The target is a solute-binding protein family 3/N-terminal domain-containing protein from Hyphomicrobiales, and the binder is a 115-residue nanobody (VHH).

Target sequence: MRAGLIGLAVSVSGLAATSAHADGFWKAVQDRGTLRCAAAISPPYVMKDLKTGEYGGAYLDMCKQFAEVLKVKVEFVDTTWDNVVAGLQAGKWEMSPALNRTPARALAIAYSSIAGYDEMNFAYLMDNDKVKDPNPDLSTIDQPGVRLGVMSGSAQDHKVTERFKQAEIVRLPDANGLNLALLSKRIDVAAADSTTNMLLQVAHKDKVALLEAHPALMKQGISYGLPPSISQRDLDVLNIFIEEKVALGDVERSLEHWGEVYLAGAK

Starting nanobody: QLQLVESGGGLVQAGGSMRLSCAASRNSNLEPGGWHRQAPGKQRELVAKISDINTYYADSVKGRFTISRDNTKNTVYLQMNSLKVEDTAVYYCAARKMFSVFEYWGQGTQVTVSS

Here is the predicted structure of the unmutated complex.
């Protein structure tokens, strides 16, 4: 009467049949029919129109174009910068666009080939007396009573947290939140990638100024993040695509186009 | 086609003045914004940089050198006053493309300060 209970212990064989060895990471995406890319906002890389909800940006366009290579549809998944690594690890999406390449993140995720480079600078309002100086520097920013905004969980958040001891660090979910906080004077200084801050400054030429550290506090490659389980062979499919887009100058032209879109919409 | 054109170098006596210029062609995506120098036997160093309304100067040149930019000519200038023999170097213009953190360099112009 107990011989049948031993047969149920074979549930182990069912676990061994899981497709951990599947034909590849992209094959699973093709079988699903959809490539999922995270959308943590940072113009001109990743953008979402606040009125229409339409996605844009140079790096979301490359997700769409890569989905076309795979012959699947693209889906963009709203997120924040503090979730871009965890979402990859949890399988919530396949690609996180525009991630700074850091050794710490590389322990947790895989990176594609470099699609571009990032430097950090600081945006502030010209009429803000806390940071007003003919030639302000980092000591002007790192003072009691100065509120220094960052995108929470970004590479800039980590660098600023490490480097600034006196300023109050204020964490915002993405570039839209960060820029709004600066323009409304809820923060005094916004630390972000130089391209996103440059677009903010150009959109507000008579109000916003930029400060750069000398020497630079960070200068890093920017890539797509992928789950750490991706094989090198599967990663190479994406790398080959990105490397050709870079070599053709397509990424640079796309950044220029989406920069123009941002500026046209920022009024 | 040369994308960065440097001018204004040469020989000057200590205590003298000199103005360097660097223009980027209108067809380039380059925005000139900095000056570096390399003295014989030394590594290249940042001398001055200008972005938007802010300037940076190396400590060795503060109060003597002034960087400025004419956006209508896409040109950056370095006014060098009270020149010292230790200012003798090749001076390089630096420019960036819009969406790049990397700098393009001119061929350099020699500045020689004689005692």
């Amino acid at each position: 009467m107990r011989a049948g209970l031993i047969g149920l212990a074979v549930s182990v064989s069912g676990l061994a049949a899981t497709s951990a060895h599947a034909d590849g990471f992209w094959k699973a995406v093709q079988d699903r029919g959809t490539l999922r890319c995270a959308a943590a906002i940072s113009p001109p890389y990743v953008m979402k129109d606040l009125k229409t909800g339409e996605y844009g940006g140079a790096y979301l366009d490359m997700c769409k174009q890569f989905a076309e290579v795979l012959k699947v549809k693209v889906e963009f998944v709203d997120t924040t910068w503090d979730n871009v690594v965890a979402g990859l690890q949890a399988g919530k999406w396949e690609m996180s666009p525009a991630l700074n390449r850091t050794p710490a993140r590389a322990l947790a995720i895989a990176y594609s080939s470099i699609a571009g480079y990032d430097e950090m600078n600081f945006a502030y309002l010209m009429d803000n007396d806390k940071v007003k100086d003919p030639n302000p520097d980092l000591s002007t920013i790192d003072q009691p009573g100065v509120r220094l905004g960052v995108m929470s969980g970004s590479a800039q958040d980590h660098k600023v947290t490490e480097r600034f001891k006196q300023a109050e660090i204020v964490r915002l979910p993405d570039a839209n939140g960060l820029n709004l906080a600066l323009l409304s004077k809820r923060i005094d200084v916004a630390a972000a990638d130089s391209t996103t801050n440059m677009l903010l400054q150009v959109a507000h030429k008579d109000k916003v100024a930029l400060l750069e550290a000398h020497p630079a506090l960070m200068k890093q490659g920017i890539s797509y993040g992928l789950p750490p389980s991706i094989s090198q062979r599967d990663l190479d499919v994406l790398n080959i695509f990105i490397e050709e887009k870079v070599a053709l100058g397509d990424v640079e032209r796309s950044l220029e186009h989406w920069g123009e879109v941002y500026l046209a919409g920022a009024k | 086609q040369l994308q960065l054109v440097e001018s204004g170098g040469g020989l000057v006596q200590a205590g003298g003045s000199m103005r360097l210029s660097c223009a980027a062609s209108r067809n380039s995506n380059l925005e000139p914004g900095g000056w570096h120098r390399q003295a014989p036997g030394k590594q290249r160093e940042l001398v001055a940089k200008i972005s938007d309304i802010n300037t940076y100067y190396a400590d060795s040149v503060k109060g003597r050198f002034t960087i400025s930019r004419d956006n209508t000519k896409n040109t950056v200038y370095l006014q060098m006053n009270s020149l010292k023999v230790e200012d003798t170097a090749v001076y390089y213009c630096a420019a960036r493309k819009m969406f790049s953190v990397f700098e393009y360099w001119g061929q350099g112009t020699q500045v020689t300060v004689s005692s």

The target's site has a helical part, where M198, L199, V202 and L255 lie near the acidic E252, E256 and E260. Strands and loops supply the rest, including Y117, E119, Y124, M126 and the stretch from A209 to H214. Numbering is sequential along each chain, with no antibody scheme, so any number above 115 belongs to the target.

All structures and outcomes here are model predictions rather than experimental results. Each candidate is made from the parent, the best design so far, and ranked against it.

## Candidate 1

Problem: In CDR2, S51 only grazes target L210 and E212, while M98 in CDR3 rests against target M198. True or false: S51->D + M98->Y would outperform the parent in predicted binding.

Solution: False, it is predicted to underperform, and the parent stays. D51 puts a negative charge beside target E212, and Y98 makes only faint contact with M198 and E256. Binder R96 and F99 gain contacts, but V101 loses a backbone hydrogen bond to target K219. Charge repulsion and poorer packing may both contribute.

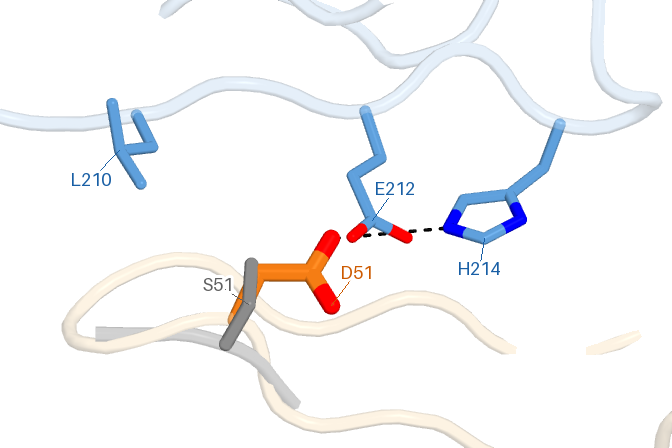
S51->D is shown near target L210, E212 and H214, with the old side chain gray, the new one orange and target residues blue. Only one of the repeated predictions is pictured each time, with dashes for its possible hydrogen bonds; the discussion ignores those that don't recur across predictions.

## Candidate 2

Problem: In CDR3, K97 brushes target E252, and V101 lies against Y117, D118, E119 and K219. Is predicted binding improved by K97->Y + V101->F?

Solution: It appears not; predicted binding worsens sharply, and the parent stays. The variant cannot be placed reliably on the target, so no contacts explain the result. Phenylalanine may be too bulky for the valine's space, but neither substitution is tested alone.

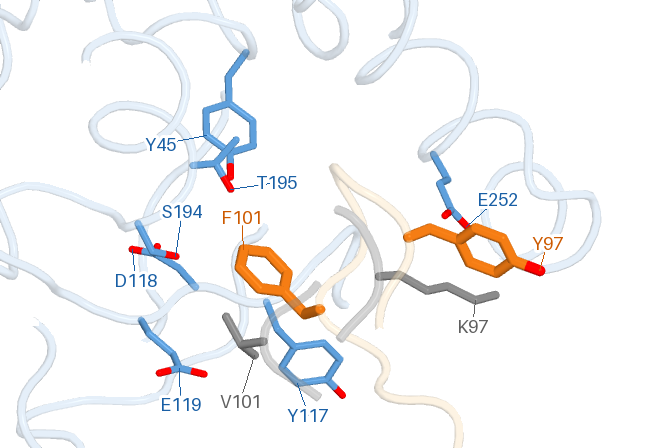
K97->Y + V101->F is shown with target residues including Y117, D118, E119 and E252.

## Candidate 3

Problem: S51 in CDR2 sits just within reach of target L210 and E212. Is S51->V predicted to strengthen or weaken binding?

Solution: It is predicted to strengthen it, and this variant becomes the parent. V51 settles against target E212, which also gains a salt bridge from binder R96, while binder N54 loses contact with P136. Valine probably fills the space better than serine, without bringing a negative charge to the glutamate.

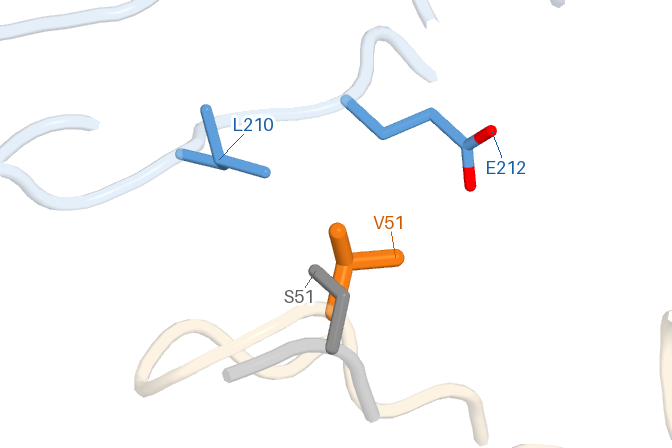
S51->V is shown beside target L210 and E212.

## Candidate 4

Problem: N29 in CDR1 hydrogen-bonds to target E256, and I53 in CDR2 leans on A209. True or false: N29->F + I53->L would outperform the parent in predicted binding.

Solution: False, it is expected to underperform, and neither substitution is kept. F29 touches target E256 but cannot supply the hydrogen bond, and L53 contacts M126 and A209. Replacing an acid's polar partner with a nonpolar ring is a plausible cost, though leucine's different branching could also matter.

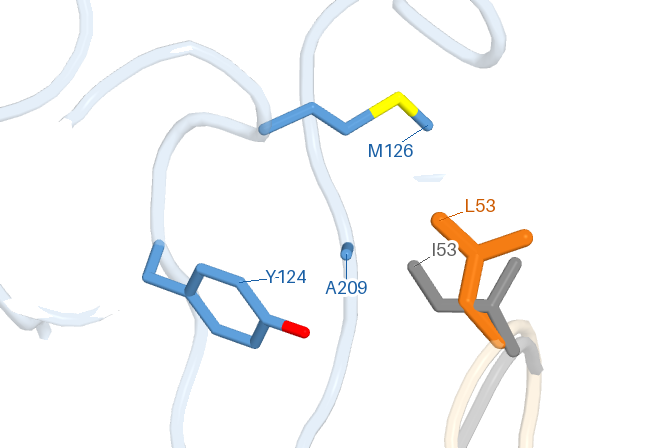
I53->L is shown with target Y124, M126 and A209.

## Candidate 5

Problem: Within CDR2, I53 contacts target A209, and T55 scarcely reaches P136. Is predicted binding improved by I53->M + T55->F?

Solution: It appears not; modelled binding worsens, and the parent stays. M53 meets target M126 instead of A209, and F55 finds no lasting contact. The pair seems to give up isoleucine's fit against the strand while gaining nothing from the added ring.

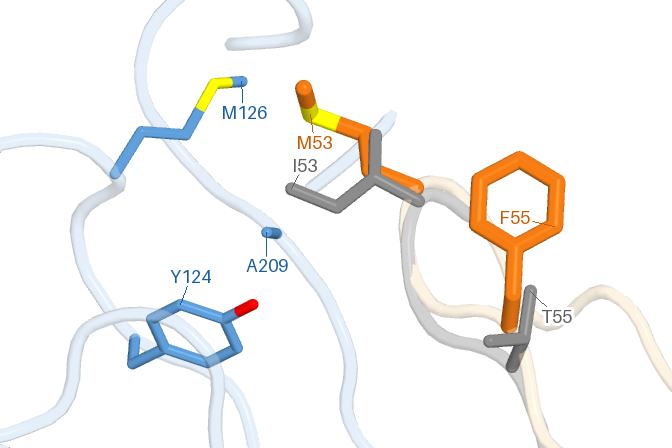
I53->M + T55->F is shown with target Y124, M126 and A209.

## Candidate 6

Problem: The parent's I53 in CDR2 rests on target A209. Is I53->W predicted to strengthen or weaken binding?

Solution: It is predicted to weaken it greatly, so isoleucine stays. No dependable pose emerges from which to read contacts. The loss belongs to this one substitution, and a reasonable inference is that tryptophan's large, rigid ring does not fit here.

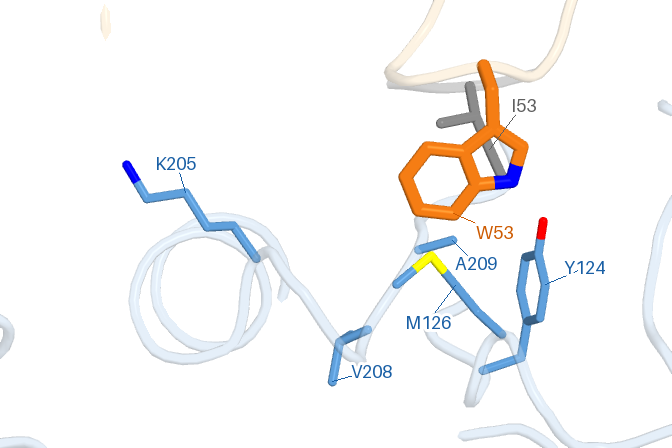
I53->W is shown among target Y124, M126, K205, V208 and A209.

## Candidate 7

Problem: In CDR2, V51 lies against target E212, while Y56 contacts P136 and H214 and hydrogen-bonds to the latter. True or false: V51->D + Y56->E would outperform the parent in predicted binding.

Solution: False, it is predicted to fall far behind, and the parent stays. Its placement on the target is uncertain. Chemistry suggests two possible costs: added negative charge near target E212, and loss of the aromatic ring that spans P136 and H214.

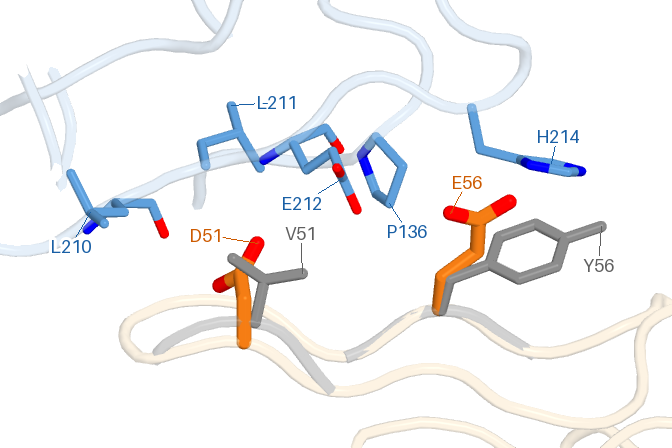
V51->D + Y56->E is laid onto the parent's pose, near target P136, L210, E212 and H214.

## Candidate 8

Problem: N29 in CDR1 forms a hydrogen bond with target E256, and F102 in CDR3 sits against Y117. Is predicted binding improved by N29->R + F102->M?

Solution: It appears so; predicted binding improves, and both substitutions enter the parent. R29 forms a salt bridge with target E260, M102 only skims Y117, and binder M98 gains contact with V202. A long, positive side chain suits this acidic helix and may explain the gain, though the two effects are not separated.

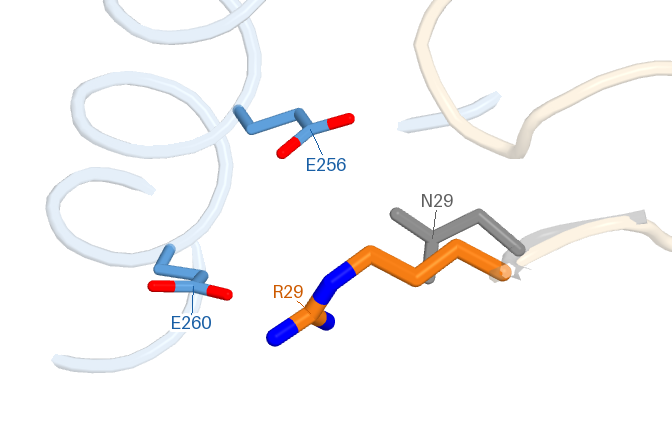
N29->R is shown with target E256 and E260.

## Candidate 9

Problem: In CDR3, F99 nestles among target M198, L199, L255, E256 and G259, while Y104 lightly touches E252. Is F99->T + Y104->G predicted to strengthen or weaken binding?

Solution: It is predicted to weaken it greatly, and the parent stays. T99 keeps contact with target L255 and E256, hydrogen-bonding to the latter's backbone, and G104 has no stable partner. Binder K97 gains a salt bridge to E256 and binder D52 reaches A209, but framework L46 leaves H214. Lost hydrophobic packing is a likely cost, and glycine may also loosen the loop's base.

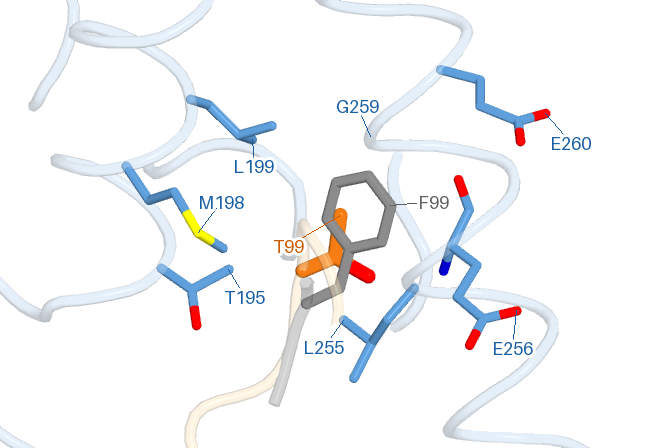
F99->T is shown with target residues including M198, L199, L255 and E256.

## Candidate 10

Problem: The ring of binder F99 spans target helices, touching M198 and L199 on one side and L255, E256 and G259 on the other. True or false: F99->Q would outperform the parent in predicted binding.

Solution: False, it is predicted to underperform by a wide margin, so F99 stays. Q99 touches target T195, M198 and E256 but neither leucine. A flexible, polar amide is probably a poor replacement for a flat, nonpolar ring on this largely hydrophobic surface.

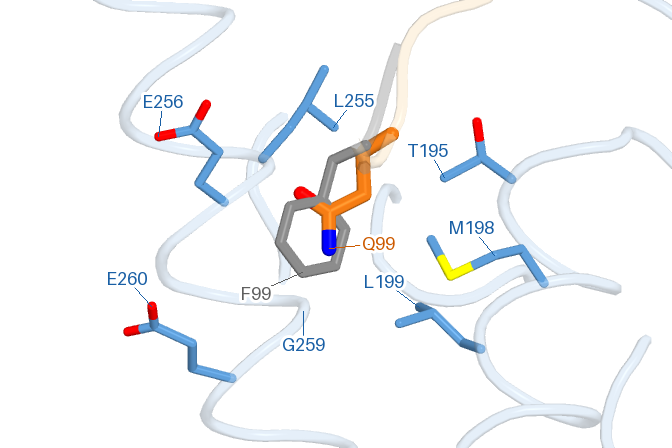
F99->Q is shown with target residues including T195, M198, L199, L255 and E256.

## Candidate 11

Problem: Binder F99 touches the acidic target E256 as well as M198, L199, L255 and G259. Is predicted binding improved by F99->R?

Solution: It appears not; computed binding is much worse, and the parent stays. R99 contacts target T195, L199, L255, E256 and G259 and hydrogen-bonds to the L255 backbone, but forms no salt bridge. It misses target M198, and binder M98 loses V202. Placing an unpaired charge among nonpolar residues probably costs more than these contacts return.

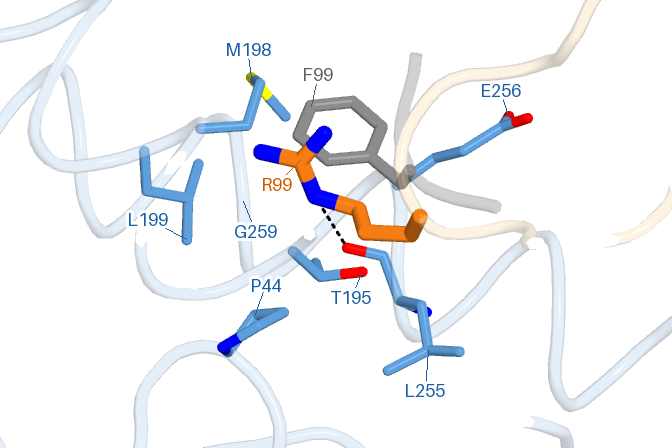
F99->R is shown with target residues including T195, M198, L199, L255 and E256.

## Candidate 12

Problem: In CDR3, R96 forms salt bridges with target E119 and E212 close to the positive K219, and F99 fills the patch around M198 and L255. Is R96->K + F99->T predicted to strengthen or weaken binding?

Solution: It is predicted to weaken it, and neither substitution is kept. K96 bridges only to target E119, and T99 touches T195 and L255. Binder M98 trades V202 for L263, Y104 gains a hydrogen bond to E252, and framework L46 loses H214. The missing ring is the likely problem, as in the other variants at 99, and lysine's own effect is unresolved.

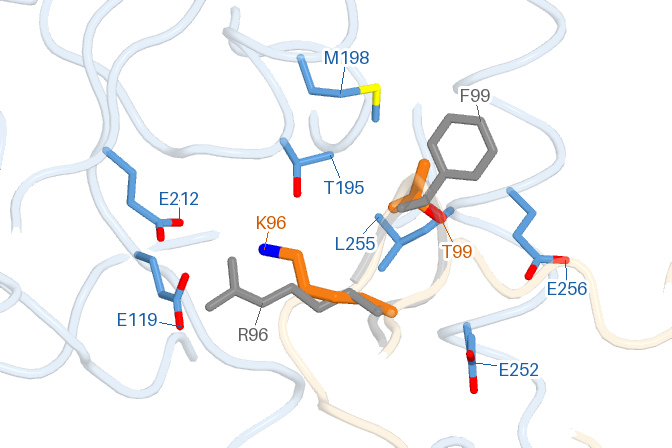
R96->K + F99->T is shown with target residues including E119, T195, E212 and L255.

## Candidate 13

Problem: In CDR2, K49 forms a salt bridge with target E212 and touches H214. Binder D52 contacts Q201 and L210, hydrogen-bonding to Q201 and the L210 backbone. True or false: K49->R + D52->S would outperform the parent in predicted binding.

Solution: True, it is predicted to outperform it, and both substitutions carry forward. R49 lies against target E212 and keeps the salt bridge, while binder R96 loses its own to that residue. S52 contacts A209 and L210, retaining the backbone hydrogen bond but leaving Q201. The contacts do not clearly explain the gain. A small, neutral serine may suit the strand, or arginine may pair better with E212.

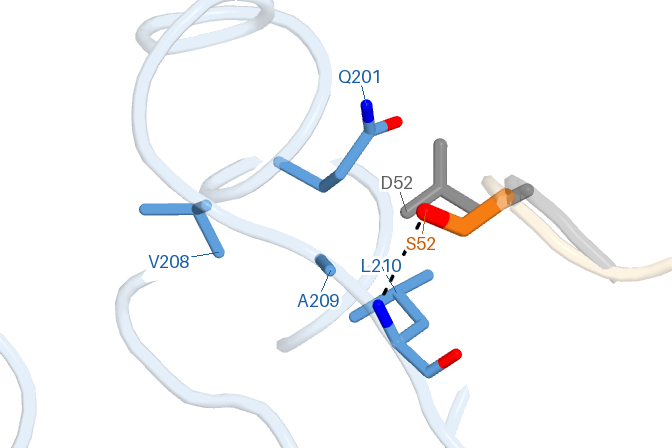
D52->S is shown with target Q201, V208, A209 and L210.

## Candidate 14

Problem: Y56 in CDR2 lies across target P136 and H214. Is predicted binding improved by Y56->M?

Solution: It appears not; predicted binding worsens, so tyrosine stays. M56 keeps target H214 but loses P136. Binder V51 also loses contact with L210, although R96 regains its bridge to E212. A broad aromatic ring seems to cover these loop residues better than a slender methionine.

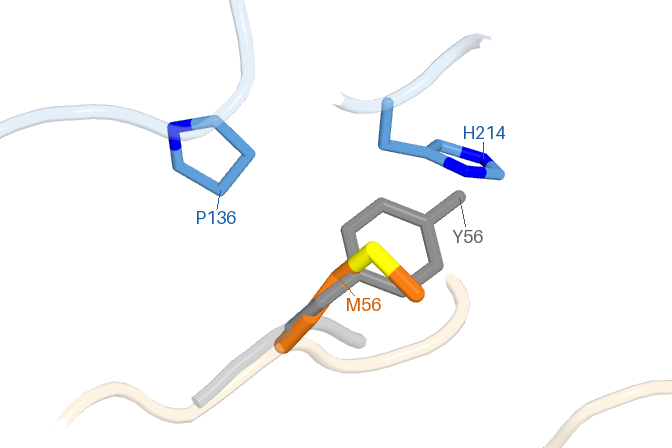
Y56->M is shown with target P136 and H214.

## The best design

Candidate 13 ranks highest, with predicted binding far better than the starting nanobody's and a confidently modelled interface. It carries N29->R + K49->R + S51->V + D52->S + F102->M.

Final nanobody: QLQLVESGGGLVQAGGSMRLSCAASRNSRLEPGGWHRQAPGKQRELVARIVSINTYYADSVKGRFTISRDNTKNTVYLQMNSLKVEDTAVYYCAARKMFSVMEYWGQGTQVTVSS

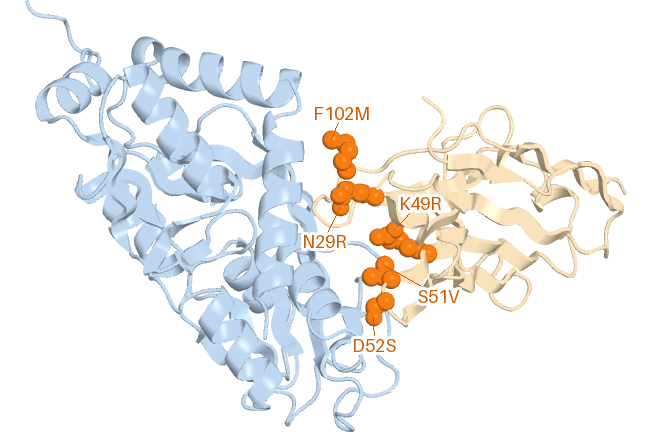
The whole final complex is shown with the target pale blue, the binder pale orange and side chains that differ from the start as orange spheres.

## What this target wants

On the target's helices, the predictions favor a hydrophobic anchor with positive charges nearby. Binder F99 covers the patch around M198, L199 and L255, supported by M98, while R29 pairs with target E260 and K97 with E252 and E256. Beside them, binder R96 pairs with E119, and the compact V101 rests on Y117 and E119.

Along the target strand at A209 and L210, they favor modest side chains in CDR2: nonpolar V51 and I53, with S52 and N54 hydrogen-bonding to the L210 backbone. The adjoining target loops suit a positive residue at binder position 49, facing E212, and an aromatic one at 56, across P136 and H214.

Single substitutions argue against polar or charged residues at 99, tryptophan at 53 and methionine at 56. Acidic residues at 51 and 56 and large rings at 97, 98 and 101 also look unfavorable, though that evidence comes only from paired substitutions.